# Refining a minibinder against a Bacteroides DUF3783 protein

The surface this binder covers belongs to a DUF3783 domain-containing protein from an unclassified Bacteroides. It includes an exposed strand edge, nonpolar side chains from a neighbouring strand and helix, a polar loop, and a second helix bearing acidic residues. The binder is a largely helical protein of 77 residues.

Target sequence: MKEVLLYNLNNEKGKRIREVCASLSVSCRDITPADYLETIGALAGIVGYPRRHTPAGPAFGEEMMIFCDFNSDDIYNFLSRSKAAGIAPVHLKAALTPHNVQWNSLQIREELLKEHAAMNGGSAK

Starting binder sequence: QSLRELLQDRVYSSFLFEAEDFKLAQDVINSVDDNFTEEDFDKYIKEQSPKLTKSQKKMLRRMKELFLEVLEERAKQ

Co-folded model of the target and the binder:
Amino acid sequence: MKEVLLYNLNNEKGKRIREVCASLSVSCRDITPADYLETIGALAGIVGYPRRHTPAGPAFGEEMMIFCDFNSDDIYNFLSRSKAAGIAPVHLKAALTPHNVQWNSLQIREELLKEHAAMNGGSAK
Amino acid sequence: QSLRELLQDRVYSSFLFEAEDFKLAQDVINSVDDNFTEEDFDKYIKEQSPKLTKSQKKMLRRMKELFLEVLEERAKQ
């Protein structure tokens, strides 16, 4: 099932993003610190990735989206529709893939922050 | 799993580009076949560079890094 996991978007911007999801017949839901240490595979309900009932992970402030069961056309359609609606970009984005399915939300966030820093040339030394 | 599919998985596992750069990213991924080498990737970047912004060049260089990781991992299997 196509679903967008939303982080720190329980607000007006997130409402607009959820409207985009509805227009594309895509499910979406908010992920809170209670679930941050579960694998993304578990959060997406993938066979072989049971919920482990982990403790809550530390909160963070960045907006983030994880696209589950999206192919490349699905991602393009979502991003294009969001831009056309005038929704400000969410900079931390990942698709759920075999590469990251075993990671939890904090691990994905850390990887996206590293990638964001690398792309902006902002290596802190 | 093909080299193209592995690269696509890596690129989308932590992508930071927006809709306007999506076609470029897909064009790069679609250019990769199972015989694609580091030299082939370098030639691709060189040929595209005159058409690209600074940000887009950074994206391609990052995609090359991911390609090399995938290539190495596949060679060990």

Each mutant is made from the best design so far, called the parent, and compared with it. All structures and binding effects here come from computation, not from experiment. Among the residues discussed, those numbered 62 or lower are the binder's, and those numbered 67 or higher are the target's.

## Mutant 1: leucine 16 to isoleucine

Leu16, in the loop after the binder's first helix, rests against the target's Glu115 and His116. The swap is predicted to leave binding about the same, so the parent stays. Isoleucine keeps Glu115 and trades His116 for Met119, apparently an even exchange.

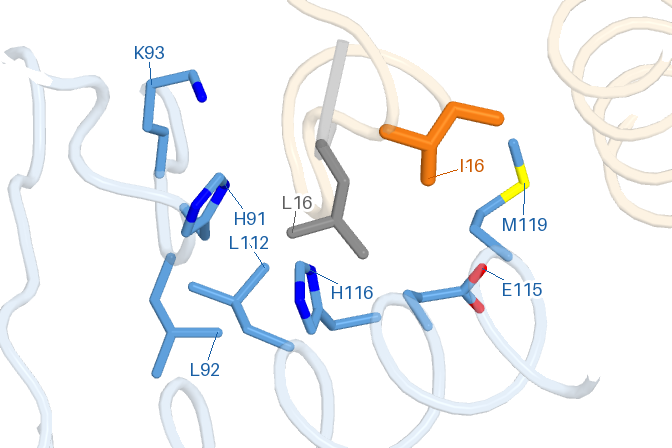
Leucine 16 to isoleucine near Glu115, His116 and Met119, with the old side chain gray, the new one orange and target residues blue. Dashes in these pictures mark polar contacts in a single prediction; the text counts only contacts that most of the models share.

## Mutant 2: glutamate 18 to aspartate

Glu18, in the same loop, forms a salt bridge with the target's Lys93. This mutant comes out level in the prediction and is set aside. Aspartate still makes the bridge, suggesting that charge matters more here than length.

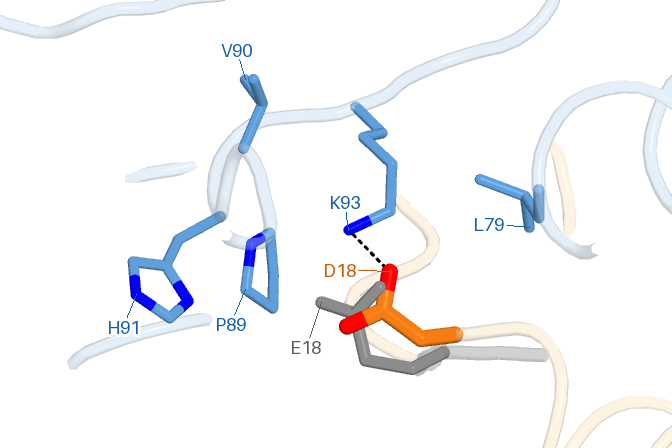
Glutamate 18 to aspartate, with the target's Pro89 and Lys93.

## Mutant 3: serine 13 to leucine

Ser13, in the first helix, touches the target's His99 and Asn100, with a hydrogen bond to Thr97 and a backbone hydrogen bond to Asn100. The swap is expected neither to help nor to hurt, and is not kept. Leucine loses those bonds but lies against Asn100, Trp103, Ile108 and Glu111, so added packing may offset the polar losses.

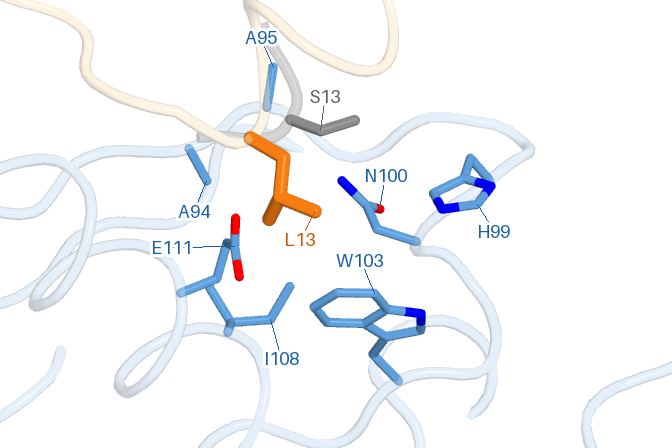
Serine 13 to leucine among the target's Asn100, Trp103, Ile108 and Glu111.

## Mutant 4: phenylalanine 15 to leucine

Loop residue Phe15 nestles among the target's Phe67, Ile75, Lys93 and Ala94, and its backbone pairs with that of Lys93. Leucine is predicted to improve binding, and this mutant becomes the parent.

Position 15 keeps the same partners, while the binder's Asp9 gains contact with Pro98. Leucine seems to suit this largely nonpolar pocket, though the contacts do not clearly explain the gain.

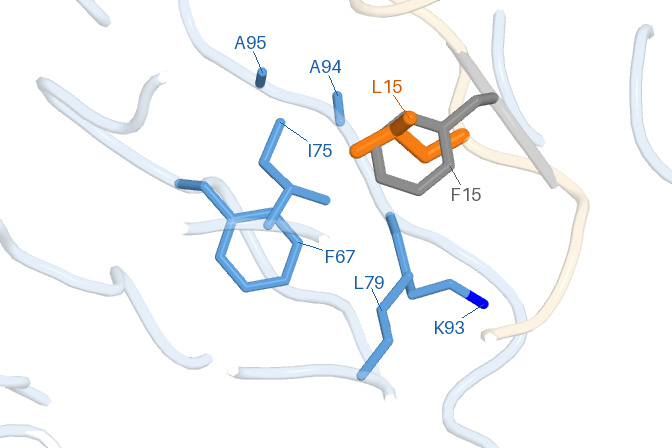
Phenylalanine 15 to leucine beside the target's Phe67, Ile75, Lys93 and Ala94.

## Mutant 5: aspartate 9 to proline

Asp9, in the first helix, leans on the target's Thr97 and Pro98. The mutant is far inferior by the score and is dropped. Proline touches only Thr97. Its ring restricts the backbone and leaves no amide hydrogen, so it may disturb the helix, although a few hydrogen bonds appear elsewhere in the interface.

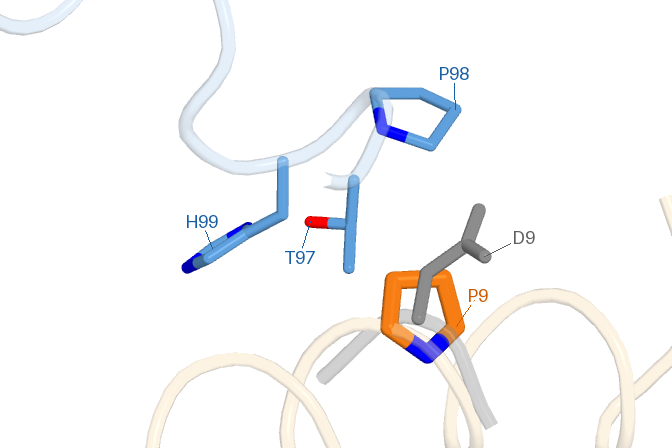
Aspartate 9 to proline next to the target's Thr97, Pro98 and His99.

## Mutant 6: leucine 15 to alanine and leucine 16 to lysine

Leu15 fills the pocket by the target's Phe67 and Ile75, while Leu16 meets Glu115, His116 and Met119. Together the swaps are predicted to diminish binding sharply, and the parent stands.

Alanine retains only the backbone bond to Lys93, and lysine loses Met119. The emptied pocket is a likely cause, but neither swap is tested alone.

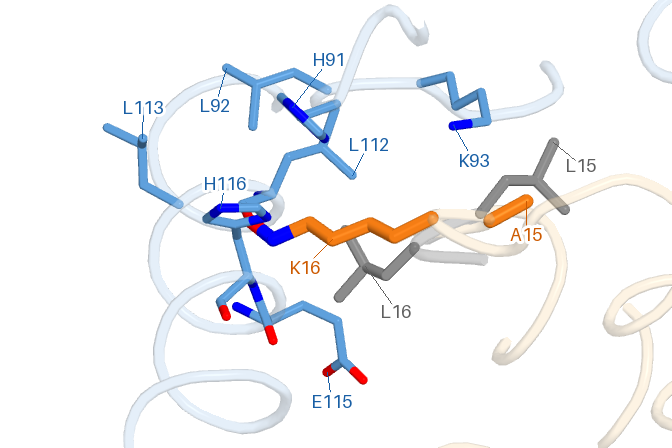
Leucine 15 to alanine and leucine 16 to lysine, near the target's Lys93, Glu115 and His116.

## Mutant 7: phenylalanine 17 to methionine

Phe17, also in the loop, only grazes the target's Leu79 and Lys93. Methionine comes out ahead in the prediction and is carried forward.

Met17 and Leu15 each gain a backbone hydrogen bond to Lys93. In the binder's second helix, Ala19 now reaches Tyr76 and Phe22 reaches Leu79. Replacing a rigid, little-used ring with a flexible chain may let the whole segment settle closer.

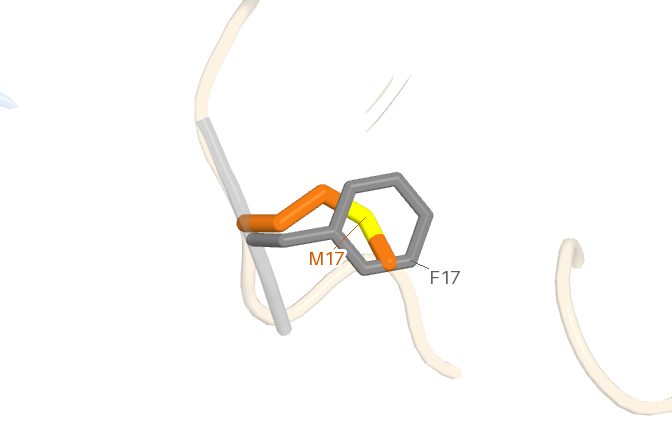
Phenylalanine 17 to methionine, with no target residue near enough to be drawn.

## Mutant 8: arginine 10 to histidine

Arg10, in the first helix, lies against the target's His99 and hydrogen-bonds to it. By the score the mutant is about equal to the parent, which stays. Histidine keeps the contact without the bond, so that bond probably contributes little.

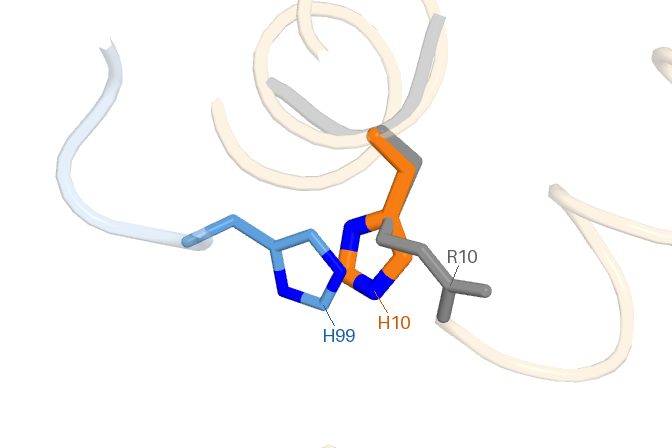
Arginine 10 to histidine beside the target's His99.

## Mutant 9: tyrosine 12 to phenylalanine

Tyr12, in the first helix, touches the target's Ser72 and Ile75 and pairs backbone to backbone with Ala95. Little change in binding is predicted, and tyrosine is retained. Phenylalanine preserves all three interactions, which suggests that the hydroxyl is dispensable in this parent.

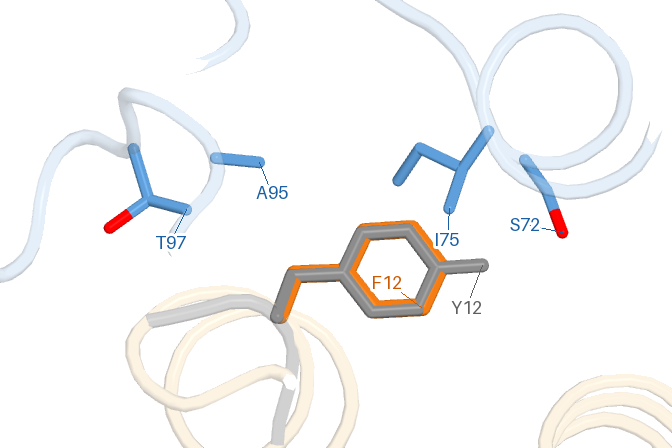
Tyrosine 12 to phenylalanine, with the target's Ser72, Ile75 and Ala95.

## Mutant 10: glutamate 18 to methionine and glutamine 26 to serine

Glu18 touches the target's Pro89 as well as bridging to Lys93, and Gln26, in the second helix, rests on Ser72. The pair is expected to hurt binding and is discarded.

Methionine contacts Lys83 but cannot form a salt bridge, and the short serine hardly reaches Ser72. Either loss could be responsible.

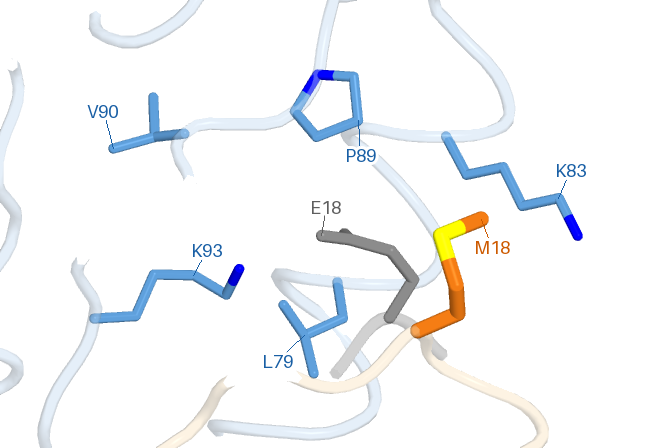
Glutamate 18 to methionine near the target's Lys83, Pro89 and Lys93.

## Mutant 11: serine 14 to lysine and leucine 15 to phenylalanine

Loop residue Ser14 touches the target's Glu115, and Leu15 occupies the pocket by Phe67 and Ile75. The combination is predicted to boost binding and becomes the parent.

Lys14 lies along Glu111 and Leu112 and forms a salt bridge with Glu111. The restored Phe15 fills the same pocket, and the binder's Ser13 regains contact with His99 and Asn100. A positive charge facing the acidic helix is a plausible benefit, though the credit cannot be divided between the swaps.

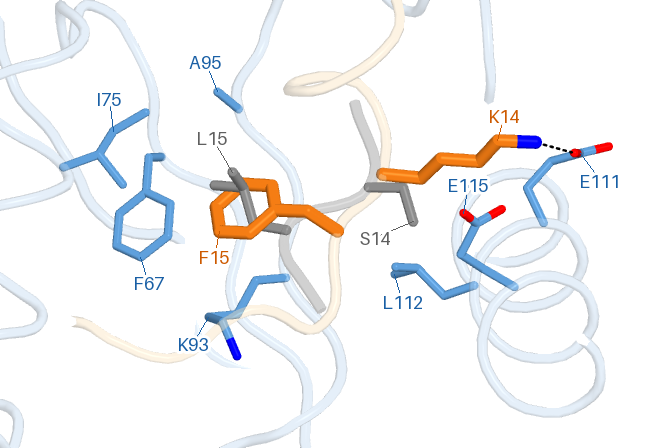
Serine 14 to lysine and leucine 15 to phenylalanine, with the target's Phe67, Ile75, Glu111 and Leu112.

## Mutant 12: serine 13 to methionine

Ser13 holds the target's polar loop through Thr97, His99 and Asn100. Methionine falls far behind in the prediction and is rejected.

It touches His99 and Trp103 but makes neither of serine's hydrogen bonds. Size alone is an unlikely explanation, since leucine is tolerated in mutant 3. That leucine, in a different parent, also reaches Ile108 and Glu111, perhaps gaining compensation that methionine lacks.

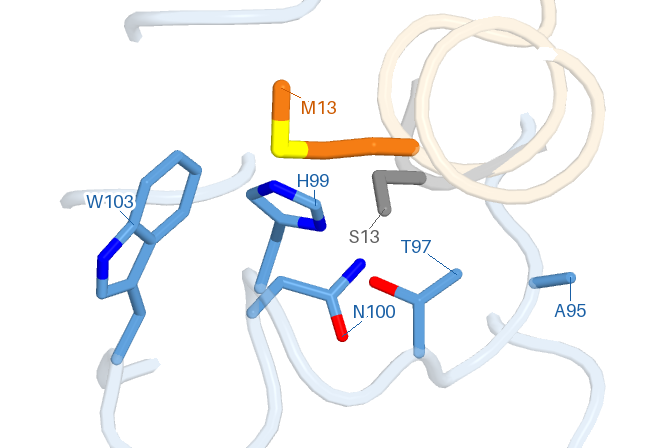
Serine 13 to methionine among the target's Thr97, His99, Asn100 and Trp103.

## Mutant 13: leucine 16 to histidine

Leu16 now contacts the target's Leu92, Glu115 and His116, with a backbone hydrogen bond to Lys93. The prediction is roughly a tie, so leucine stays. Histidine keeps that bond and rests on His116 and Met119. As with isoleucine, the site seems to accept a different shape.

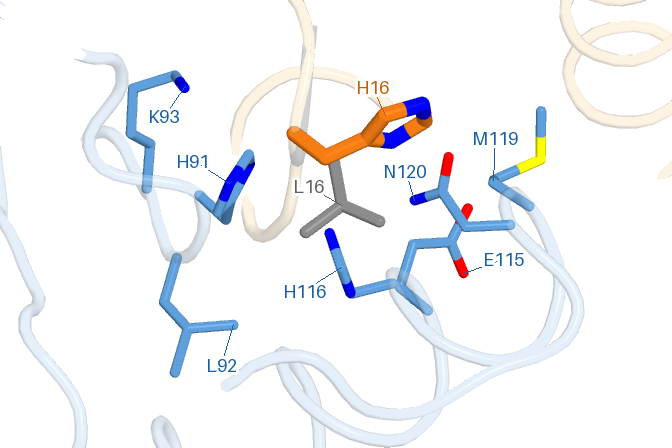
Leucine 16 to histidine near the target's Lys93, His116 and Met119.

## Mutant 14: arginine 10 to asparagine and glutamine 26 to valine

Arg10 hydrogen-bonds to the target's His99, and Gln26 now bonds to Asp73 and to both the side chain and backbone of Ser72. This mutant is inferior by the score and is not adopted.

Both shorter residues merely brush the target, and the Ser13 bond to Thr97 and the Lys14 salt bridge also disappear. Because the Arg10 bond looks expendable in mutant 8, suspicion leans toward position 26, without proof.

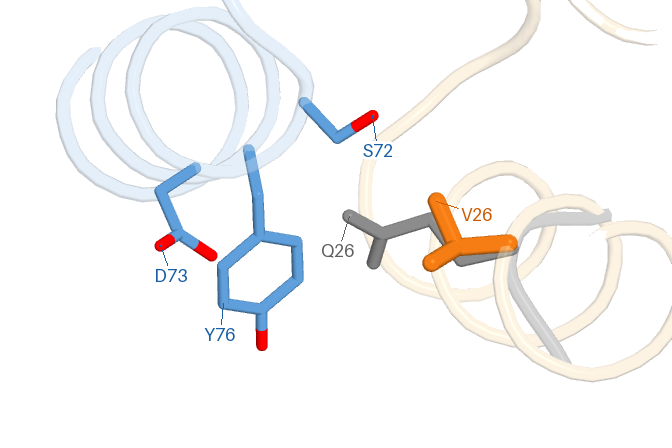
Glutamine 26 to valine beside the target's Ser72, Asp73 and Tyr76.

## Mutant 15: glutamate 18 to lysine and lysine 58 to valine

Glu18 pairs with the target's Lys93, while Lys58, in the fourth helix, hydrogen-bonds to Ser123. These swaps are predicted to impair binding, leaving the parent in place.

Lys18 makes scant contact with Lys93, and Val58 touches Met119 instead of Ser123. Reversing a paired charge is a likely cost, but the valine and shifts around the binder's Ser13 and Phe15 may contribute.

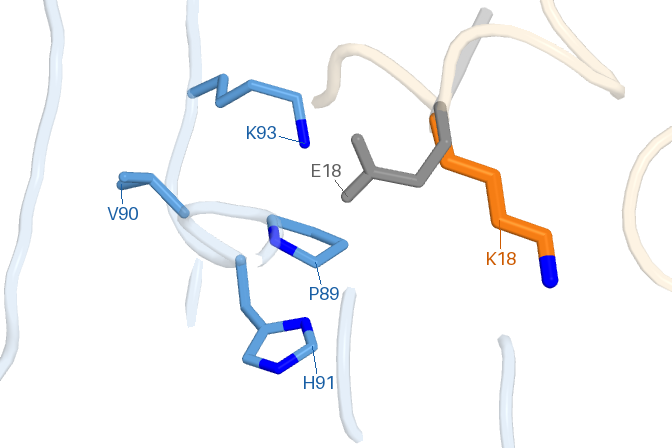
Glutamate 18 to lysine, with the target's Pro89 and Lys93.

## Mutant 16: serine 13 to leucine and phenylalanine 22 to methionine

Ser13 bonds to the polar loop, and Phe22, in the second helix, covers the target's Ile75, Tyr76 and Leu79. The pair is expected to hurt binding greatly and is dropped.

Leucine adds Trp103 and keeps the backbone bond to Asn100, but loses the Thr97 bond. Methionine loses Leu79. The earlier tolerance of leucine points toward the missing ring, yet here leucine misses Ile108 and Glu111, so both swaps may matter.

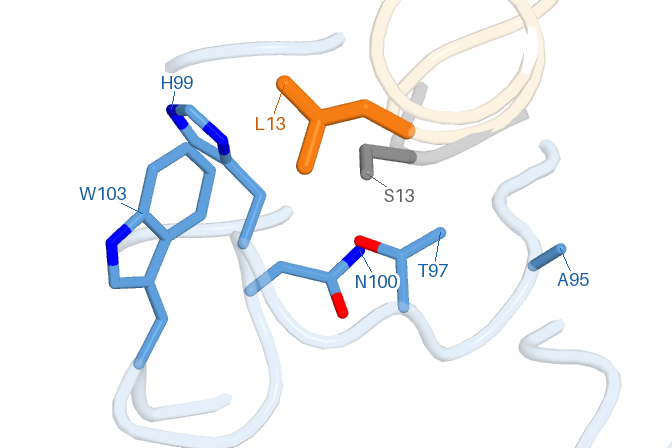
Serine 13 to leucine near the target's Thr97, His99, Asn100 and Trp103.

## Mutant 17: lysine 14 to glutamate and phenylalanine 15 to isoleucine

Lys14 bridges to the target's Glu111, and Phe15 sits in the nonpolar pocket. Predicted binding is essentially unchanged, and the parent is kept.

Isoleucine preserves the pocket contacts, while glutamate brings a like charge close to Glu111 and Glu115. The contacts do not explain why this is tolerated. Isoleucine may offset a penalty, or the charge at position 14 may matter less than its salt bridge suggests.

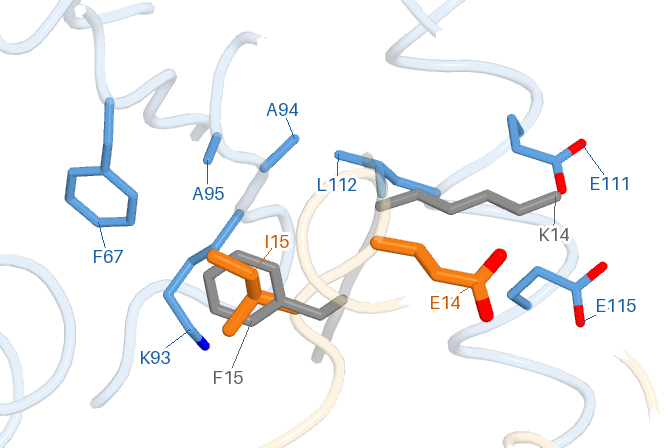
Lysine 14 to glutamate and phenylalanine 15 to isoleucine, with the target's Phe67, Lys93, Glu111 and Glu115.

## Mutant 18: glutamine 26 to glutamate

Gln26 hydrogen-bonds to the target's Ser72 and Asp73. Glutamate comes out behind in the prediction, so glutamine stays. The bonds vanish, and a negative charge now sits near Asp73. Since the two side chains are nearly the same shape, repulsion and the loss of the amide's hydrogen-bond donor are the likely causes.

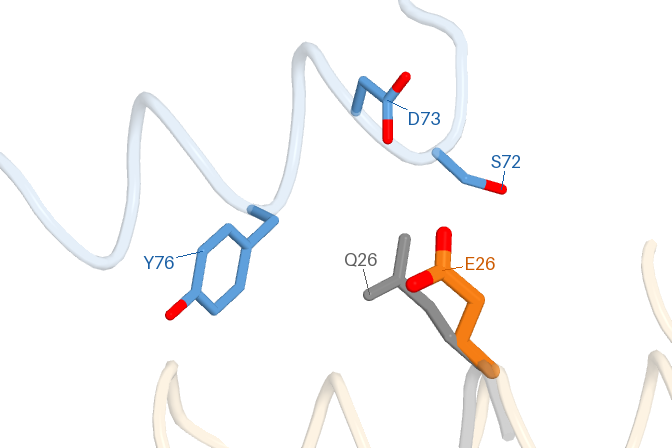
Glutamine 26 to glutamate next to the target's Ser72, Asp73 and Tyr76.

## Mutant 19: methionine 59 to alanine and arginine 62 to glutamine

In the fourth helix, Met59 skims the target's Met119, while Arg62 touches Met119 and forms a salt bridge with Glu115. The swaps are predicted to diminish binding and are not kept.

Alanine remains marginal, and glutamine replaces the bridge with a hydrogen bond. The binder's loop also shifts, with Leu16 taking over Phe67 and Ile75 from Phe15. The lost charge pair or this rearrangement could explain the result.

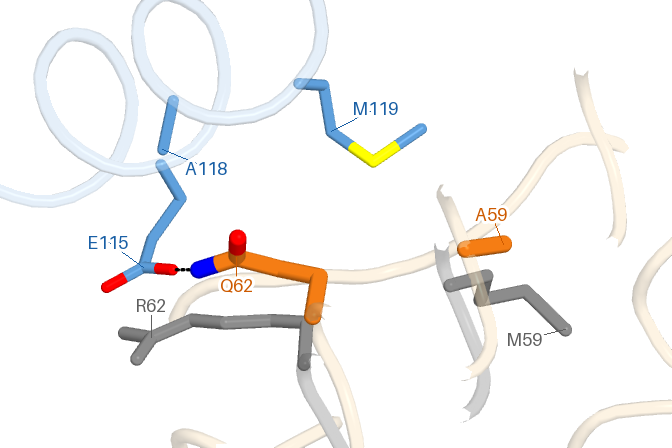
Methionine 59 to alanine and arginine 62 to glutamine, near the target's Glu115, Ala118 and Met119.

## The final design and what this target wants

The best design is mutant 11, far superior to the start by the score. It carries serine 14 to lysine and phenylalanine 17 to methionine, with position 15 back at its original phenylalanine.

Final binder sequence: QSLRELLQDRVYSKFLMEAEDFKLAQDVINSVDDNFTEEDFDKYIKEQSPKLTKSQKKMLRRMKELFLEVLEERAKQ

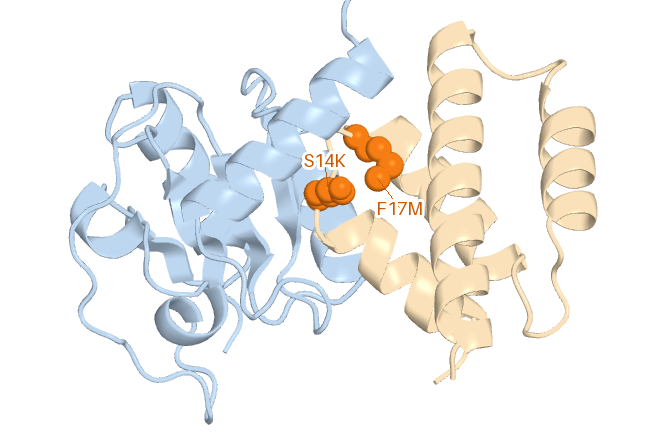
The final complex, with the target pale blue, the binder pale orange and side chains that differ from the start as orange spheres.

The predictions favor a binder whose backbone pairs with the target's strand edge, position 12 with Ala95 and position 15 with Lys93. Position 15 needs a sizeable nonpolar side chain against Phe67 and Ile75, and phenylalanine, leucine and isoleucine all supply one. Phe22 extends this nonpolar contact, while flexible methionine is preferred to phenylalanine at 17.

Around that core, the favored designs keep serine at 13 by Thr97, an acidic residue at 18 for Lys93, glutamine at 26 for Ser72 and Asp73, and arginine at 62 for Glu115. Lysine at 14 complements Glu111, though its charge may not be essential. Positions 10, 12 and 16 allow some variation.

The clearest things to avoid are proline at 9, methionine at 13 and glutamate at 26. With less certainty, because the swaps come in pairs, the predictions also argue against shrinking position 15 to alanine, removing the ring at 22, or giving up the charges at 18 and 62.